Designing a minibinder against a thioredoxin-dependent peroxiredoxin

The target is a thioredoxin-dependent peroxiredoxin, an enzyme that reduces peroxides.

Target sequence: MLKKTQDFSLKDKEGKKYSLKNFTSDFIVLYFYPKDDTPGCTIEAQEFTQDLDKFEGLNTIIIGISGGNKETKSKFCNKYNLKVLLLSDPDFLISKKYGVYGEKSFLGKKFMGIKRTTFILDKNRDIIKTYENVKPAGHSEEVLEFIKSKD

The starting binder has 77 residues: SLFTKEDRKEIRKLIKKLKKAESEKEMKEAAEKLKKKFKEYDEKLENEEEAGKMSEEERKAYEELRLEAVKEYYKLQ

Backbone model:
């Protein structure tokens, strides 16, 4: 079980690089989602966007990570007016380090991808909560309630 | 015949719904119907007598549709 985070340097929709050390928040919600502009990933990002003011009130930053690049992130964010910080992991190196890139299946056929997973990090950037096999709808509120319980 | 033209048409309709899905609900509904259809046929094919009712051409078509469904599902993952 991953207890401590792995730092990274990943680019947002504009090509700006971010690392965990860029943030001084009490909490970070670091979520991994399979692919830009897909139905589940859209709901997840939209609900986090709708709750951003509430997370800010809890001194919490939301970061989403998936494959793709700045162009796919820019199109995704613009299409759905997403306000959450989305970072590109085009070679899935960071997703692999977090143990969330692996084998998936449909109809008995296998393929590789990101397994929808959310980590909650504390001020020391230790992982204090992991959500595996996340169901997109309602997840933002689920995370929000957990962080409230730590305040 | 175990895998008729009408059976293939039904699966193609479900694959089209998956490809055109605009919501998580639509995607999940199409995916679950595809899972059910392929499970039904896979179970029938485990029976030697039933498996004999599917021609080589029908078996090839069946697997081609499975791969097409997987391809469309993968695009949404």
């Amino acid at each position: 079980m991953l207890k401590k985070t792995q730092d990274f340097s990943l680019k947002d929709k504009e090509g700006k690089k971010y690392s965990l050390k860029n943030f001084t928040s009490d909490f970070i919600v670091l979520y991994f989602y399979p692919k830009d502009d897909t139905p589940g990933c859209t709901i997840e990002a939209q609900e986090f966007t709708q709750d951003l003011d509430k997370f800010e009130g809890l001194n919490t930053i939301i970061i989403g990570i998936s494959g793709g690049n700045k162009e796919t992130k820019s199109k995704f964010c613009n299409k759905y007016n997403l306000k959450v910080l989305l970072l590109s992991d085009p070679d899935f190196l960071i997703s692999k380090k977090y143990g969330v890139y692996g084998e998936k299946s449909f109809l008995g056929k296998k393929f590789m991808g990101i397994k929808r997973t959310t980590f909650i990090l504390d001020k020391n950037r230790d992982i204090i909560k992991t959500y595996e096999n996340v169901k997109p709808a309602g997840h933002s509120e689920e995370v929000l309630e957990f962080i409230k319980s730590k305040d | 015949s175990l895998f008729t033209k009408e059976d293939r048409k039904e699966i193609r309709k479900l694959i089209k719904k998956l490809k055109k899905a605009e919501s998580e609900k639509e995607m999940k509904e199409a995916a679950e119907k595809l899972k059910k259809k392929f499970k039904e046929y896979d179970e029938k094919l485990e029976n030697e007598e039933e498996a004999g009712k599917m021609s080589e051409e029908e078996r090839k078509a069946y697997e081609e549709l499975r791969l097409e469904a997987v391809k469309e599902y993968y695009k949404l993952q």

The site has two parts. On one side, target F106, L107, K109 and F111 form a largely hydrophobic patch, which the binder meets with helices 2 and 4. On the other, target K35, P39, G40 and P136 face binder E24 and the binder's C-terminal end. All structures and binding effects described here are computed, not measured. Each mutant is made from, and compared with, the best design so far, called the reference.

F38W/A69I/Y74L scores below the starting design. Binder W38 still rests on target L107, and I69 sits more fully against target F106 and L107. However, L74 lacks the tyrosine's backbone hydrogen bond to target K35, and binder L34, V70 and Y73 each lose a hydrophobic contact. The added bulk may unseat these neighbours, though no single replacement can be blamed.

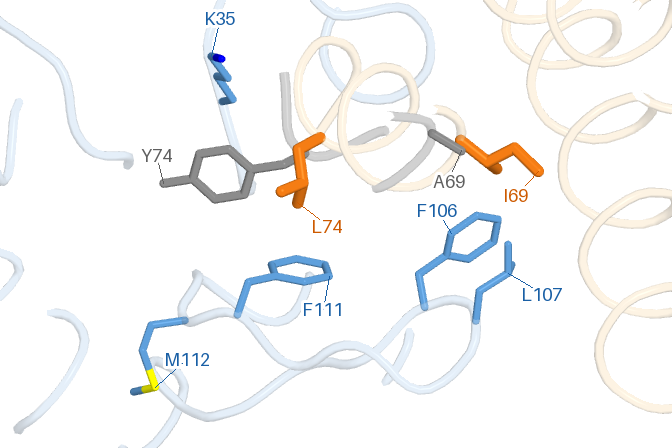
Y74L and A69I near target K35, F106, L107 and F111, with old side chains gray, new ones orange and target residues blue. Here and below, any dashes link polar atoms that lie close in one sampled model; the text counts only contacts that most of the models share.

R66Y/V70Y/L76M is a large predicted loss. In the reference, binder R66 hydrogen-bonds to the backbone of target L107, and V70 nestles among target F106, L107 and K109. The mutant cannot be placed reliably, so crowding by the two tyrosines is only a guess.

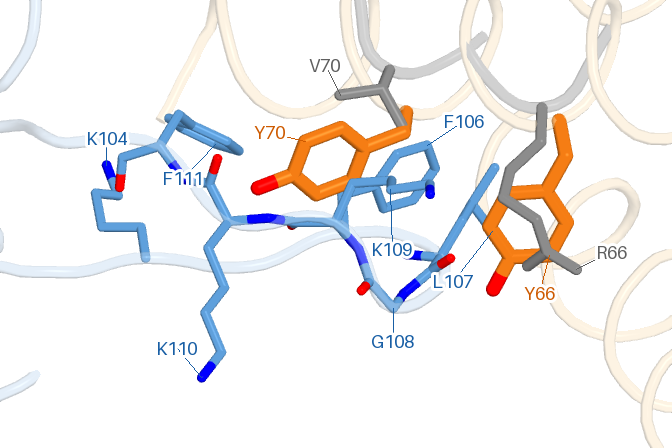
V70Y and R66Y, laid onto the reference pose, near target F106, L107 and K109.

With E22K/L76Q, predicted binding is weaker. Binder K22, in a loop, only grazes target P39, while Q76 meets that proline more closely than leucine does. Elsewhere, binder E24 leaves target G40 and Y74 loses its hydrogen bond to target K35, which may outweigh the new contact.

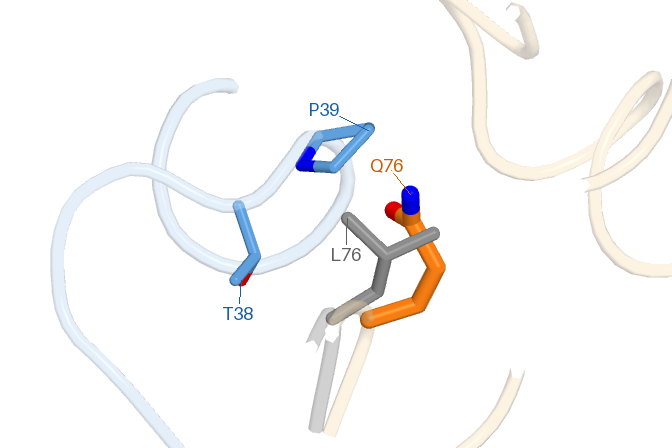
L76Q beside target T38 and P39.

V70L/Y74F comes out behind in the prediction. Both replacements are conservative, but they alter helix 4 where it meets the hydrophobic patch and target K35. The mutant's position is too uncertain for contacts to explain the result.

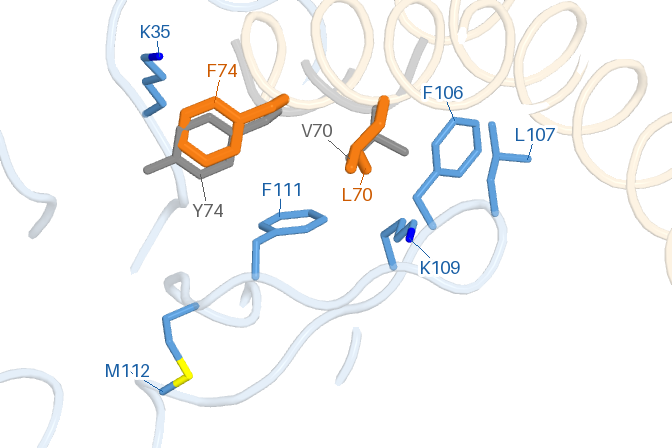
V70L and Y74F with target K35, F106, L107, K109 and F111.

Y74K/K75E brings a predicted gain and becomes the reference. Binder K74 stays against target F111 but gives up the hydrogen bond to target K35, and binder E24 slips off target G40. At binder position 75, a lysine that only brushes target K35 gives way to a glutamate that forms a salt bridge with it. Trading like charges for opposite ones is a plausible cause, although neither replacement is tested alone.

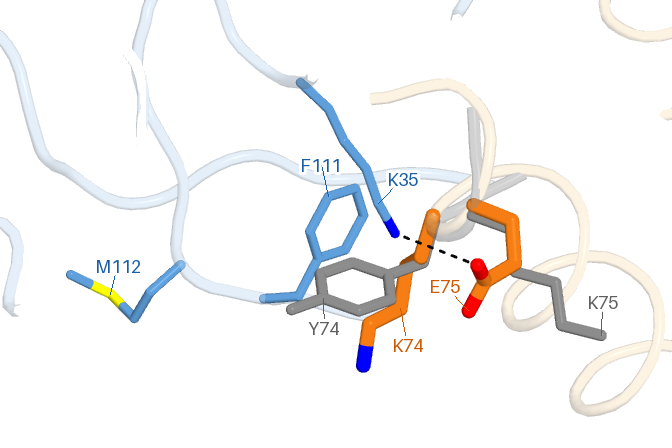
Y74K and K75E beside target K35 and F111.

R66Y on its own scores far below the new reference. The tyrosine keeps both the packing on target L107 and the hydrogen bond to its backbone, but loses target K109. Binder L67 also parts from K109, and V70 from target F106. The hydrogen bond is apparently not enough: a rigid ring may disturb the seating of helix 4 where a flexible arginine fits.

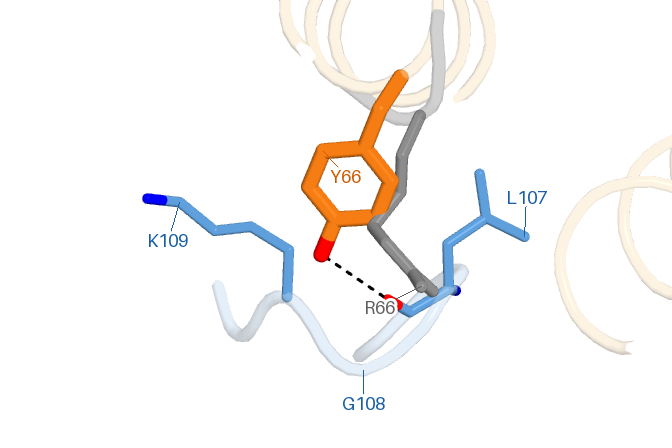
R66Y beside target L107, G108 and K109.

Predicted binding is stronger with M27F/K28R/L76Q, and all three replacements carry forward. Binder F27 reaches target P39, whereas the methionine has no lasting contact. Q76 eases away from P39, which L76 contacts in the previous reference, and position 28 stays off the interface. Binder E24 regains target G40, while Q77 gains packing on target P34 and a backbone hydrogen bond to target T38. Aromatic rings pack well on proline, making F27 a likely contributor.

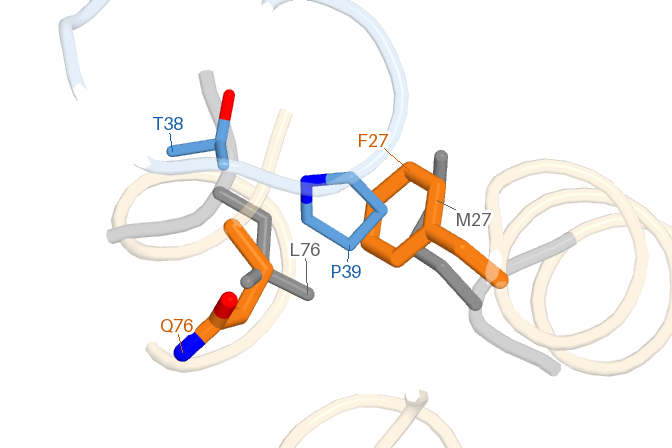
L76Q and M27F around target T38 and P39.

Q77N is inferior by the score. The binder's terminal glutamine contacts target P34 and hydrogen-bonds with target T38 and K104, whereas asparagine bonds only to K104. One methylene shorter, it seems unable to link the two sides of the site.

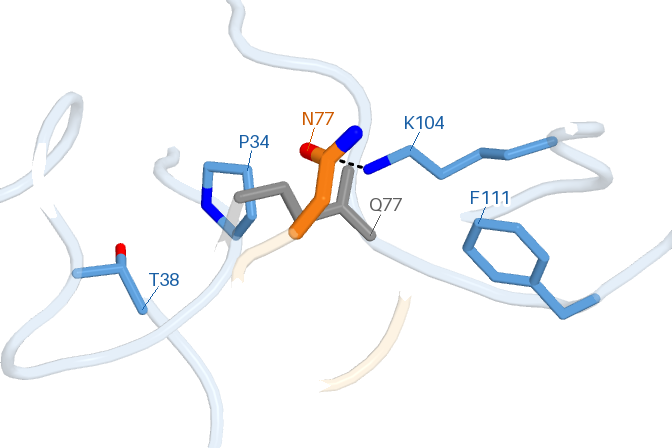
Q77N among target P34, T38, K104 and F111.

The reversion F27M is a predicted loss. Methionine gives up the contact with target P39, and nothing else shifts at the interface. This isolates binder F27 and supports a contribution from its ring.

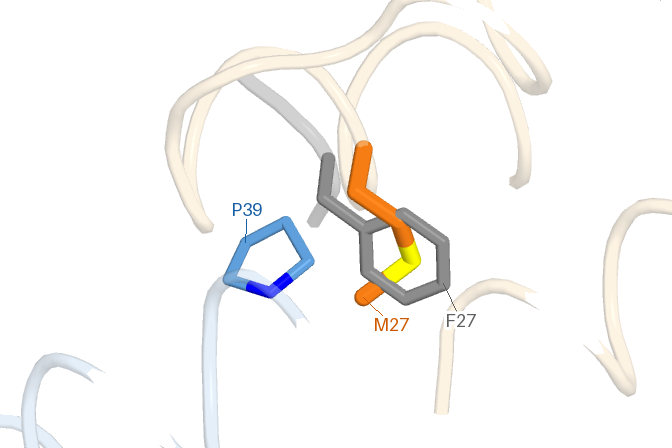
F27M beside target P39.

L34Y/Q77Y falls far behind in the prediction. In the reference, binder L34 lies against target F106, and Q77 ties target P34 and T38 to K104. Either tyrosine might be too bulky, but without a dependable model of the complex the cause stays open.

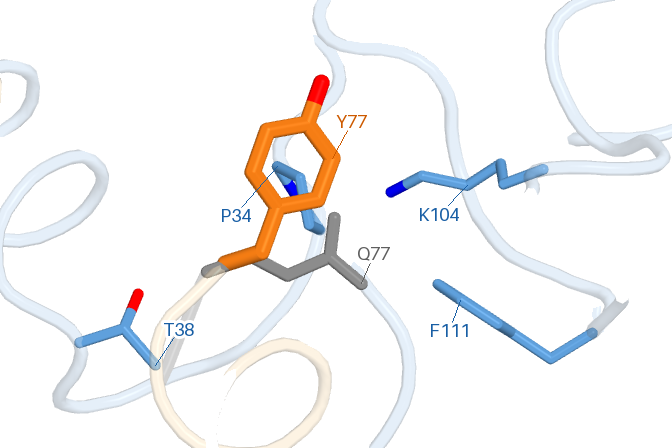
Q77Y among target P34, T38, K104 and F111.

K74R leaves predicted binding about level, so the reference keeps lysine. Both long, basic side chains lie against target F111. Binder Q77 loses its contact with target P34, at little apparent cost.

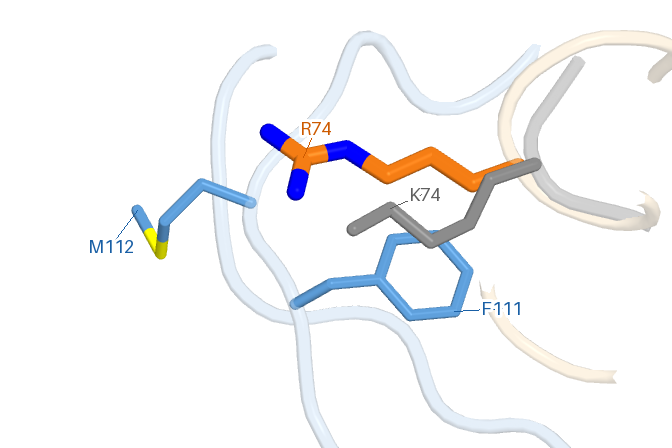
K74R beside target F111 and M112.

For L18P/E63D/R66G, predicted binding is much weaker. No reliable arrangement emerges, but each replacement carries a risk. Proline can break binder helix 1, aspartate shortens the side chain that forms a salt bridge with target K109, and glycine removes the one that holds target L107.

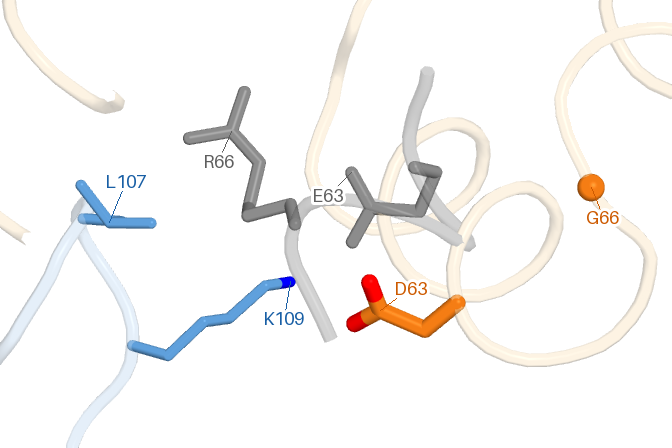
E63D and R66G, laid onto the reference pose, near target L107 and K109.

L18F/F38R also scores far below the reference. Binder L18 only skims target F106, while F38 covers target L107. A charged arginine probably suits that hydrophobic spot poorly, but the mutant's placement is uncertain and F18 could share the blame.

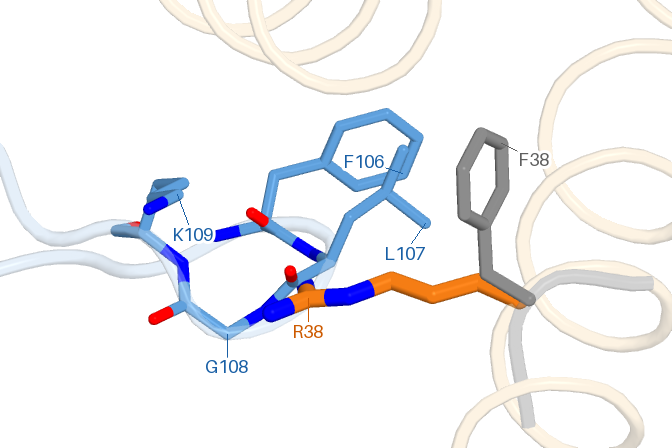
F38R, laid onto the reference pose, near target F106 and L107.

E24K/R66W/Q76L gives a large predicted loss. It reverses the binder's charge next to target G40 and I43 and again puts a ring at position 66. There are no trustworthy new contacts to read, though the result for R66Y makes the tryptophan a suspect.

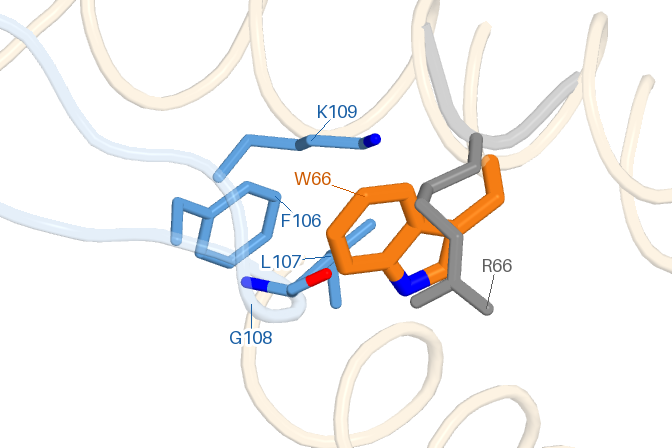
R66W, laid onto the reference pose, near target F106, L107 and K109.

R66L/E75N scores below the reference. Binder L66 preserves the packing on target L107 and K109 but cannot supply the hydrogen bond, and neutral N75 forfeits the salt bridge with target K35. Binder L34 also loses target F106, and Q77 loses target P34. Either missing polar interaction could account for the decline.

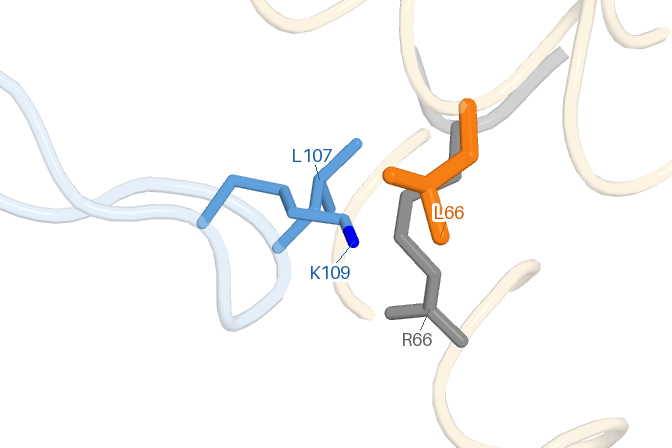
R66L beside target L107 and K109.

E24Y comes out ahead in the prediction and is kept. The tyrosine retains the glutamate's contacts with target G40 and I43 and extends to target P136 and A137. As the only replacement it earns the credit, probably because a ring covers this nonpolar surface better than a carboxylate does.

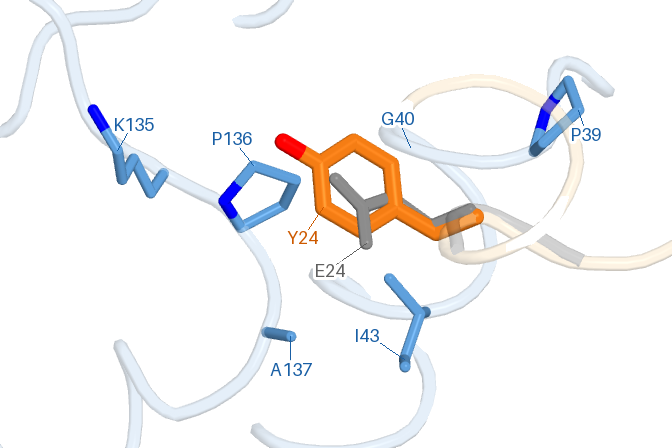
E24Y among target G40, I43, P136 and A137.

The best design overall is E24Y/M27F/K28R/Y74K/K75E/L76Q. It scores far above the start, and its interface is predicted with confidence.

Final sequence: SLFTKEDRKEIRKLIKKLKKAESYKEFREAAEKLKKKFKEYDEKLENEEEAGKMSEEERKAYEELRLEAVKEYKEQQ

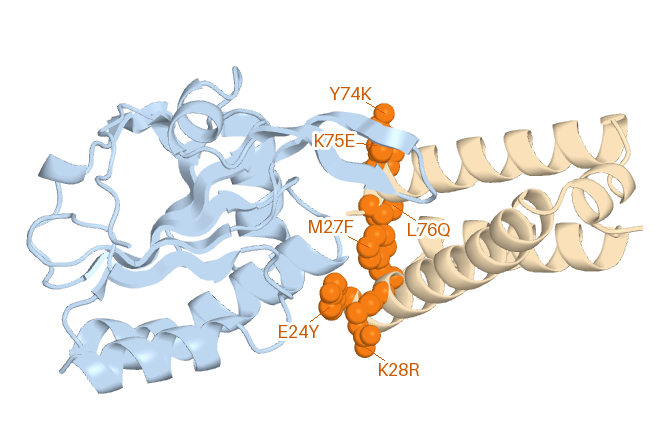
The final complex, with the target pale blue, the binder pale orange and side chains that differ from the start as orange spheres.

The predictions favor a binder that covers both parts of the site. Target F106, L107, K109 and F111 take close hydrophobic packing from binder A31, L34, F38, L67, V70 and Y73, helped by binder K35 and by lysine or arginine at 74. Arginine is the best residue tried at binder position 66, where it combines a hydrogen bond to the target L107 backbone with packing on target K109. Across the site, single replacements support aromatic rings at binder 24, against target G40, I43, P136 and A137, and at binder 27, against target P39. Glutamine is preferred to asparagine at binder 77. Glutamate at 75, opposite target K35, also looks favorable, though that evidence comes from paired replacements.

The predictions disfavor a ring at binder 66, a shorter side chain at 77 and loss of the ring at 27. Mutants with larger residues at binder 34, 38 or 70, a charge at 38, or proline in helix 1 also fall behind, but each carries other replacements, so those cautions are less certain.